# Side-chain swaps in an antibody Fv against a DUF922 protein

The binder covered a helical surface of a DUF922 domain-containing protein from Flavobacteriaceae, where charged and polar side chains lay among nonpolar ones.

Target sequence: MPSSKSDYLLSHEQLHFDITELHARKLRKHLSHLSIDQLSKKPKEVLNSFYTKVEKERAAMQLQYDRETKHSLNKEAEAKWQLFVKEELQKLEDYQE

Starting Fv: VH: QVQLVQSGAEVKKPGSSVKVSCKASGGDLDLGPLSWVRQAPGQGLEWMGWIWVFVGRPNYAQKFQGRVIITADESSNTAYMELNSLKSEDTAVYYCAKNDLDDDSDPEDLINAHFDIWGQGTMVTVSS VL: DIVLTQTPLSLPVSLGDQASISCRSSQSYVDDDGDDLIHWYLQKPGQSPKLLIYKASNRHSGVPDRFSGSGSGTDFTLKISRVEAEDLGVYFCSQENATNDVTFGAGTKLELK

All structures and binding outcomes here were computed, and none was measured experimentally. Numbering runs sequentially along each chain. Binder residues are marked heavy-chain or light-chain, and unmarked residues belong to the target. Each variant was compared with the baseline, the best design up to that point, and swaps were carried forward only where stated.

## 1. Light-chain N100T

Light-chain Asn100, in CDR-L3, hydrogen-bonded to Gln64. The predicted outcome for threonine was a loss. No reliable pose emerged, but the shorter side chain may have fallen short of Gln64.

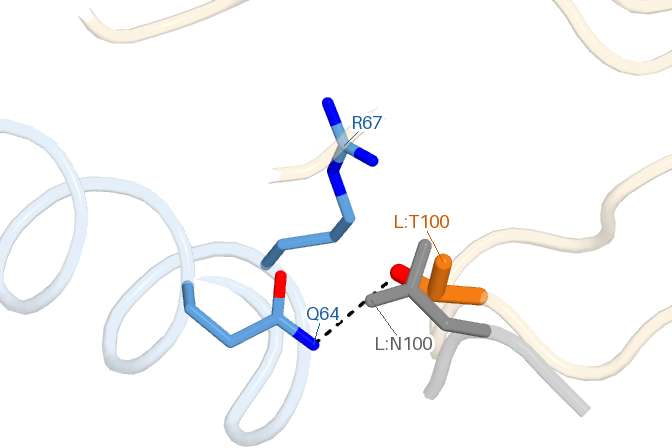
Light-chain N100T, with the old side chain gray, the new one orange, and target Gln64 and Arg67 blue. The close-ups each come from a single predicted structure, whose polar contacts are dashed; some don't hold up in repeat predictions, and the text doesn't count them.

## 2. Heavy-chain L110I

Heavy-chain Leu110, in CDR-H3, rested against Lys56, Glu57 and Ala60. Isoleucine was predicted to leave binding about unchanged. It kept Lys56 and Ala60, while heavy-chain Leu31 took up contact with Glu57, perhaps compensating.

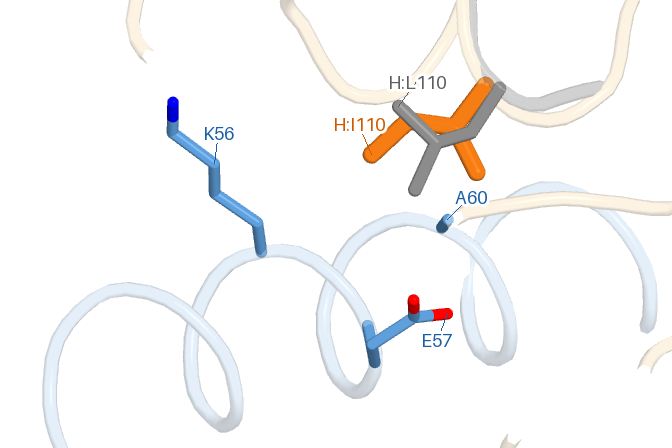
Heavy-chain L110I with target Lys56, Glu57 and Ala60.

## 3. Heavy-chain I111K

Heavy-chain Ile111, in CDR-H3, lay against Ala60, Leu63 and Gln64. The lysine variant bound worse in the model. Its placement was uncertain, but a charge probably suited this largely nonpolar patch poorly.

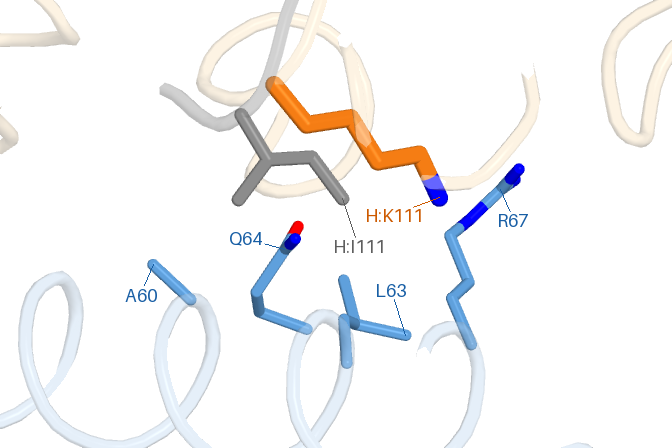
Heavy-chain I111K with target Ala60, Leu63, Gln64 and Arg67.

## 4. Heavy-chain D28E

Heavy-chain Asp28, in CDR-H1, formed a salt bridge with Lys53. With glutamate installed, predicted binding was equivalent. The bridge persisted, suggesting that either acid could reach, and light-chain Asn97 gained a backbone hydrogen bond with Arg67.

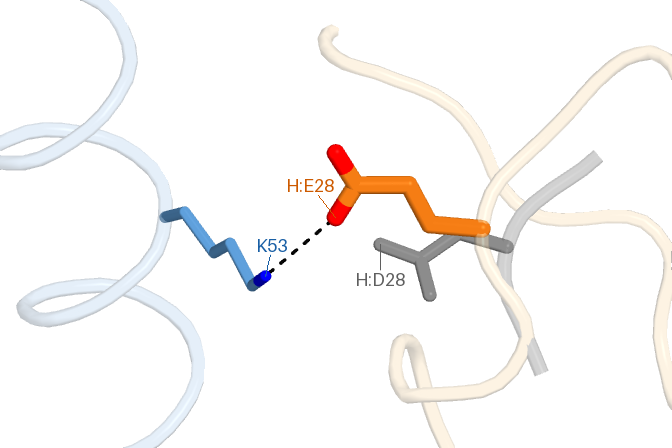
Heavy-chain D28E with target Lys53.

## 5. Heavy-chain I111V

Valine shortened heavy-chain Ile111, which touched Ala60, Leu63 and Gln64. The computed result was essentially a tie. Only the Leu63 contact disappeared, so nonpolar character apparently mattered more here than reach.

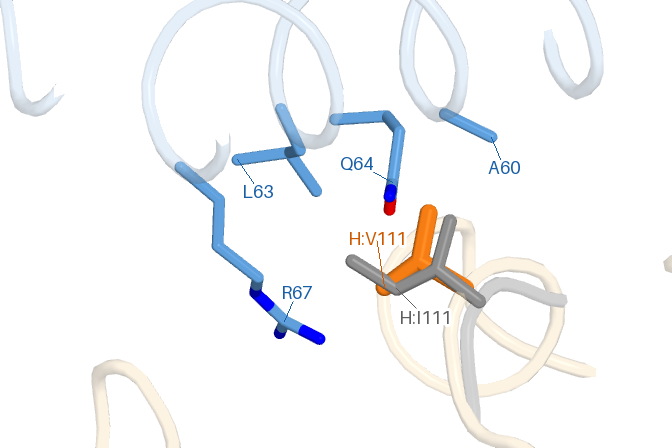
Heavy-chain I111V with target Ala60, Leu63, Gln64 and Arg67.

## 6. Heavy-chain L110E

Glutamate replaced heavy-chain Leu110 beside Lys56, Glu57 and Ala60. The swap was predicted to weaken binding greatly. The complex could not be modelled with confidence, though repulsion from Glu57 and lost nonpolar packing were plausible causes.

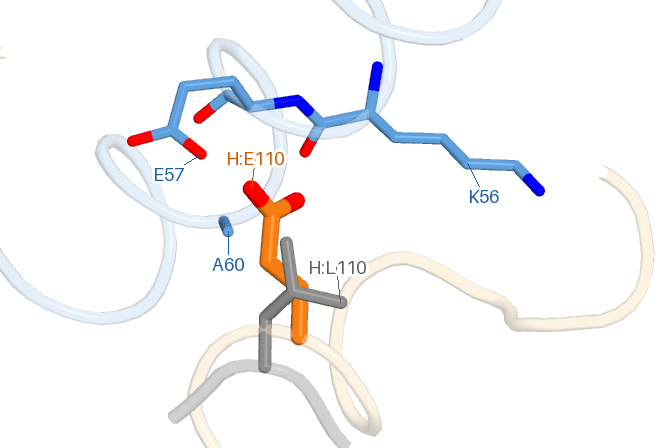
Heavy-chain L110E with target Lys56, Glu57 and Ala60.

## 7. Heavy-chain F54M

Heavy-chain Phe54, in CDR-H2, nestled among His23, Lys26, Lys53, Val54 and Glu57, with a backbone hydrogen bond to Lys26. The methionine variant had lower predicted affinity. No dependable structure resulted, but a slim, flexible chain probably filled this site less well than a ring.

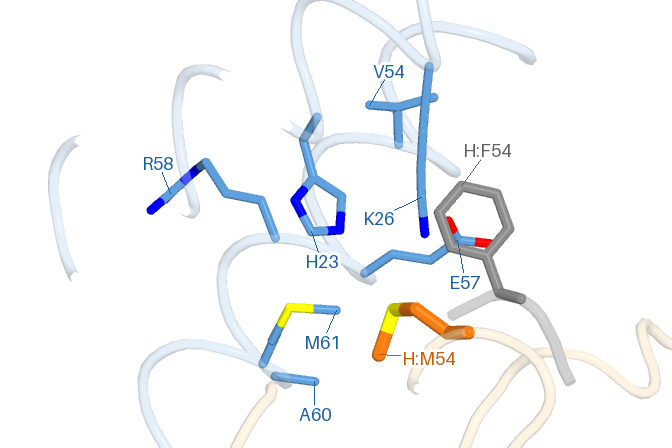
Heavy-chain F54M with target residues including His23, Lys26, Val54 and Glu57.

## 8. Heavy-chain D103P

Heavy-chain Asp103, in CDR-H3, made a backbone hydrogen bond with Lys56. With proline in place, the Fv was modelled as an inferior binder. Its contacts remained unresolved; proline restricts the backbone and may have distorted the loop.

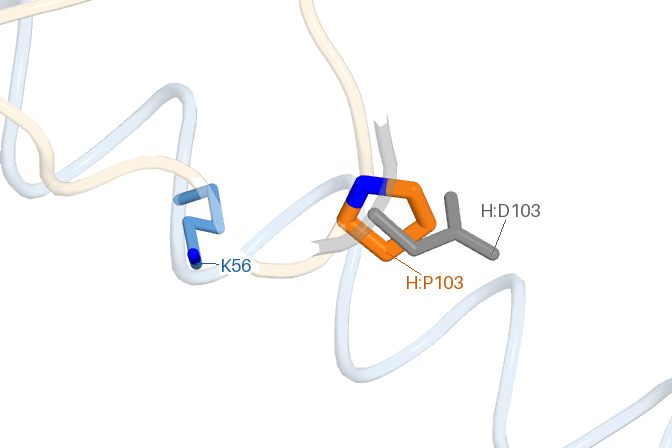
Heavy-chain D103P with target Lys56.

## 9. Heavy-chain L110Y

Tyrosine replaced heavy-chain Leu110 against Lys56, Glu57 and Ala60. The predicted outcome was a gain, and this variant became the baseline. The ring touched the same residues, and its broad face may have better covered Ala60 and the hydrocarbon stems of the charged side chains. Elsewhere, heavy-chain Leu31 met Lys53, and heavy-chain Asp102 lost its backbone hydrogen bond with Lys56.

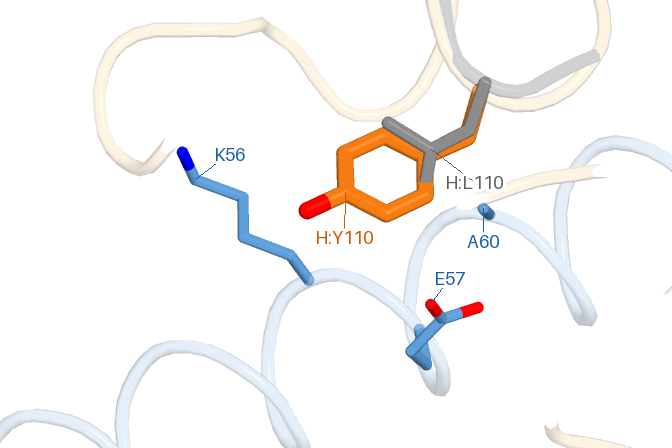
Heavy-chain L110Y with target Lys56, Glu57 and Ala60.

## 10. Light-chain E96D

Light-chain Glu96, in CDR-L3, only grazed Arg67. Aspartate was predicted to weaken binding. Its contact was similarly marginal, but light-chain Asn100 gained a hydrogen bond to Arg67 and light-chain Ala98 lost a backbone hydrogen bond with Gln64. The cost may therefore have come from a shift in the loop.

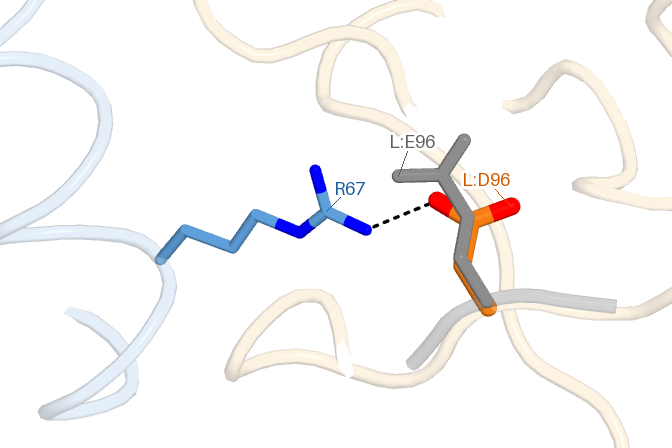
Light-chain E96D with target Arg67.

## 11. Heavy-chain Y110H

Heavy-chain Tyr110 covered Lys56, Glu57 and Ala60. The histidine variant bound less well in the model. It touched Lys56 and Ala60 and hydrogen-bonded to Glu57, which lost its backbone hydrogen bond with heavy-chain Gly32. The new bond apparently could not replace the larger ring's packing.

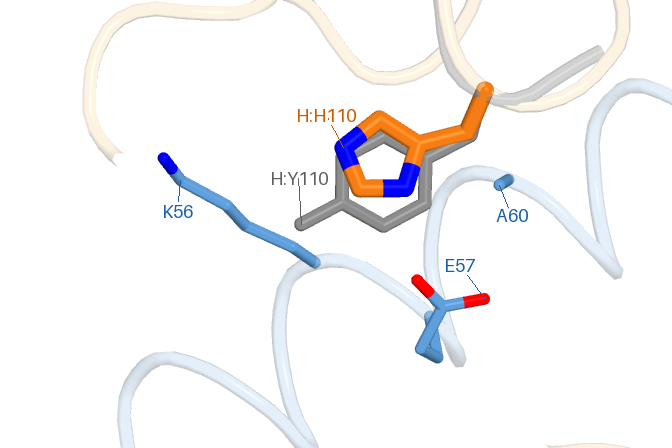
Heavy-chain Y110H with target Lys56, Glu57 and Ala60.

## 12. Heavy-chain P33F

Heavy-chain Pro33, in CDR-H1, had no persistent contact with the target. With phenylalanine installed, predicted binding was superior, and the swap joined heavy-chain L110Y in the baseline.

The new ring also lacked a lasting contact. Heavy-chain Phe54 lost touch with Lys53, and backbone hydrogen bonds disappeared between heavy-chain Gly32 and Glu57 and between light-chain Ala98 and Gln64. The contacts did not explain the gain.

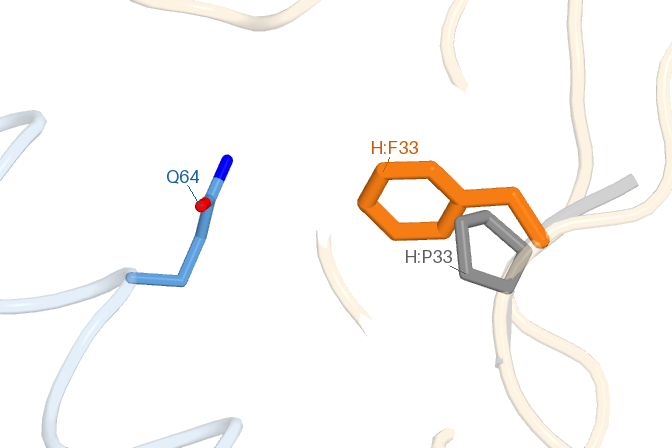
Heavy-chain P33F with target Gln64.

## 13. Heavy-chain Y110K

Lysine replaced heavy-chain Tyr110 over Lys56, Glu57 and Ala60. Against the baseline, the computed result was a loss. Lysine kept those contacts and formed a salt bridge with Glu57, but heavy-chain Asp103 and Ser105 lost their backbone hydrogen bonds with Lys56. Lys53 touched heavy-chain Asp103 instead of heavy-chain Leu31, and light-chain Ala98 met Arg67. A positive charge beside Lys56 may have loosened the loop's hold.

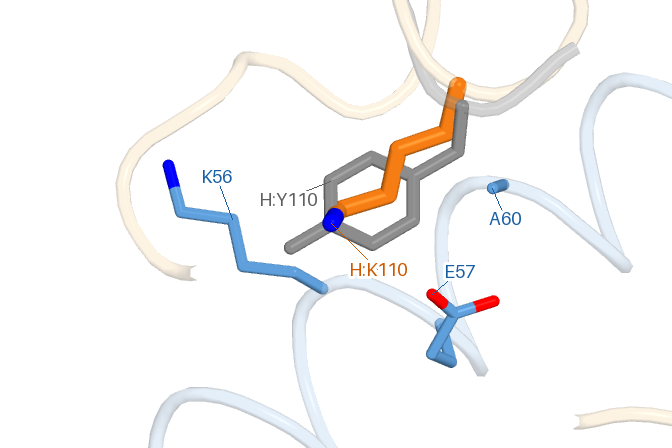
Heavy-chain Y110K with target Lys56, Glu57 and Ala60.

## 14. Heavy-chain F54W

Heavy-chain Phe54 now contacted His23, Lys26, Val54 and Glu57, retaining its backbone hydrogen bond with Lys26. Tryptophan was predicted to strengthen binding and was carried into the baseline. It preserved those interactions, reached Phe50 and Lys53, and hydrogen-bonded to His23, while heavy-chain Glu108 gained a salt bridge with Arg67. The larger ring probably filled the site more fully, and it offered a hydrogen-bond donor that phenylalanine and methionine lack.

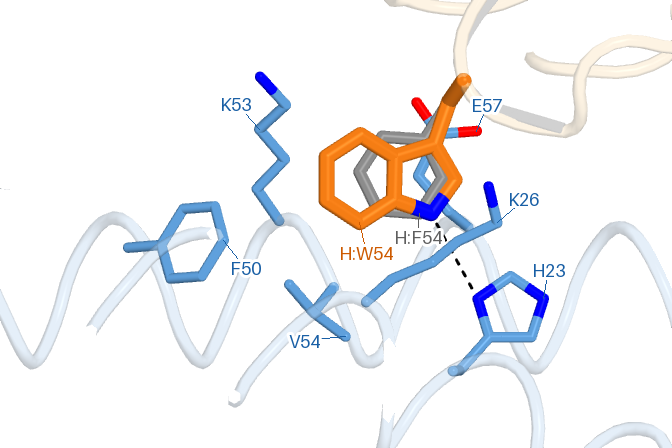
Heavy-chain F54W with target His23, Lys26, Phe50, Lys53, Val54 and Glu57.

## 15. Heavy-chain Y110W

Tryptophan took the place of heavy-chain Tyr110 against Lys56, Glu57 and Ala60. This variant was expected to bind worse. The contacts were unchanged and offered no explanation, although the ring may have been too bulky.

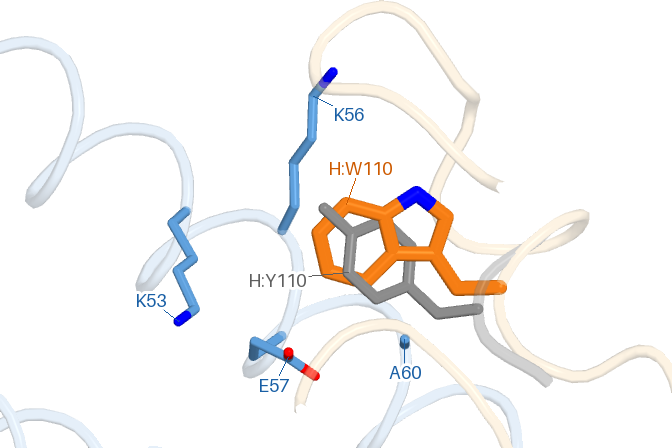
Heavy-chain Y110W with target Lys53, Lys56, Glu57 and Ala60.

## 16. Heavy-chain F33Y

Heavy-chain Phe33 just brushed Gln64 in this baseline. With tyrosine there, the Fv was modelled as an equivalent binder. A hydrogen bond to Gln64 formed, but may only have repaid the cost of removing water from the hydroxyl.

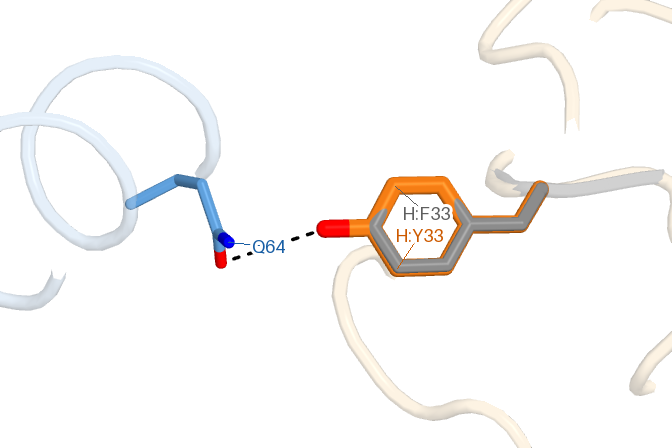
Heavy-chain F33Y with target Gln64.

## 17. Heavy-chain W50Y

Heavy-chain Trp50, in CDR-H2, made glancing contact with Gln64. The predicted outcome for tyrosine was neutral. It skimmed Gln64 and Glu68. Heavy-chain Asp30 no longer sat near the like-charged Glu57, but heavy-chain Glu108 lost its bridge to Arg67, and these effects may have cancelled.

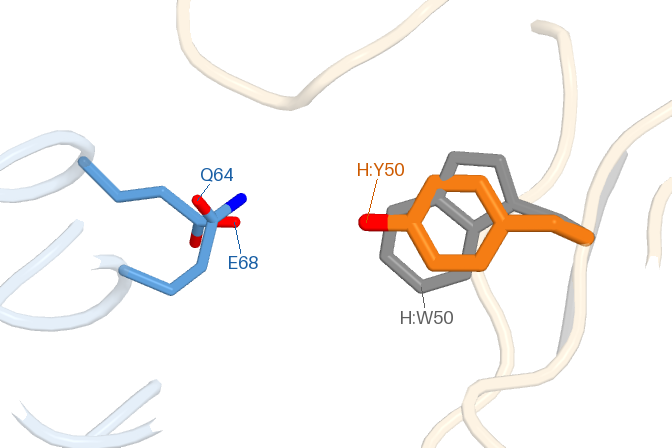
Heavy-chain W50Y with target Gln64 and Glu68.

## 18. Heavy-chain S105N

Heavy-chain Ser105, in CDR-H3, shared a backbone hydrogen bond with Lys56. Asparagine was predicted to leave binding much as it was. The bond survived, presumably because it did not depend on the side chain, although the bridge from heavy-chain Glu108 to Arg67 was lost.

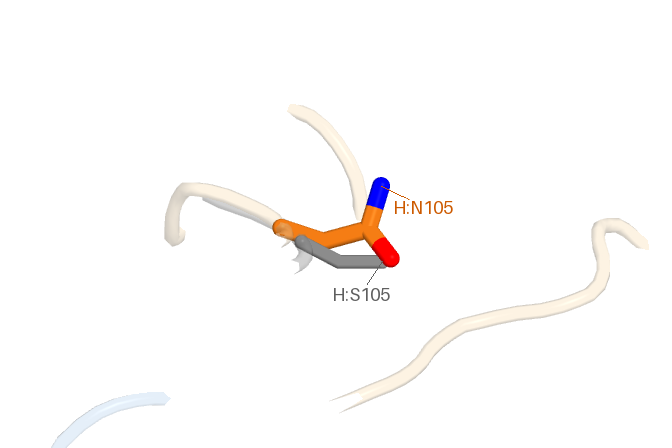
Heavy-chain S105N, with no target residue near enough to be drawn.

## The final design and what the target favored

The best design combined heavy-chain P33F, F54W and L110Y, and was predicted to bind far better than the starting Fv, with a confidently modelled interface.

Final Fv: VH: QVQLVQSGAEVKKPGSSVKVSCKASGGDLDLGFLSWVRQAPGQGLEWMGWIWVWVGRPNYAQKFQGRVIITADESSNTAYMELNSLKSEDTAVYYCAKNDLDDDSDPEDYINAHFDIWGQGTMVTVSS VL: DIVLTQTPLSLPVSLGDQASISCRSSQSYVDDDGDDLIHWYLQKPGQSPKLLIYKASNRHSGVPDRFSGSGSGTDFTLKISRVEAEDLGVYFCSQENATNDVTFGAGTKLELK

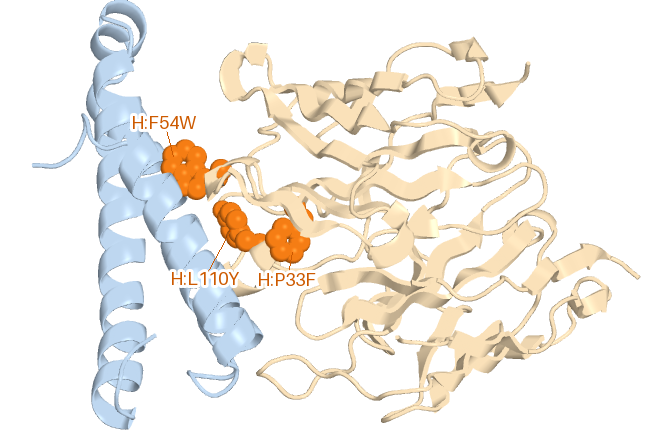
The final complex, with the target pale blue, the binder pale orange, and heavy-chain P33F, F54W and L110Y as orange spheres.

The predictions favored aromatic rings matched to their sites: tryptophan at heavy-chain 54, against His23 and Phe50, and tyrosine at heavy-chain 110, across Lys56, Glu57 and Ala60. Phenylalanine or tyrosine suited heavy-chain 33 for unclear reasons, and a branched nonpolar residue suited heavy-chain 111.

Around these, the favored design kept an acid at heavy-chain 28 for Lys53, CDR-H3 backbone hydrogen bonds with Lys56, light-chain Asn100 for Gln64, and light-chain Glu96. Heavy-chain Trp52, Val55 and Arg57 also formed much of the interface but were not varied.

The predictions argued against a charge at heavy-chain 110 or 111, histidine or tryptophan at heavy-chain 110, methionine at heavy-chain 54, and proline at heavy-chain 103. An added hydrogen bond or salt bridge did not by itself ensure better predicted binding; the fit of the side chain appeared to matter more.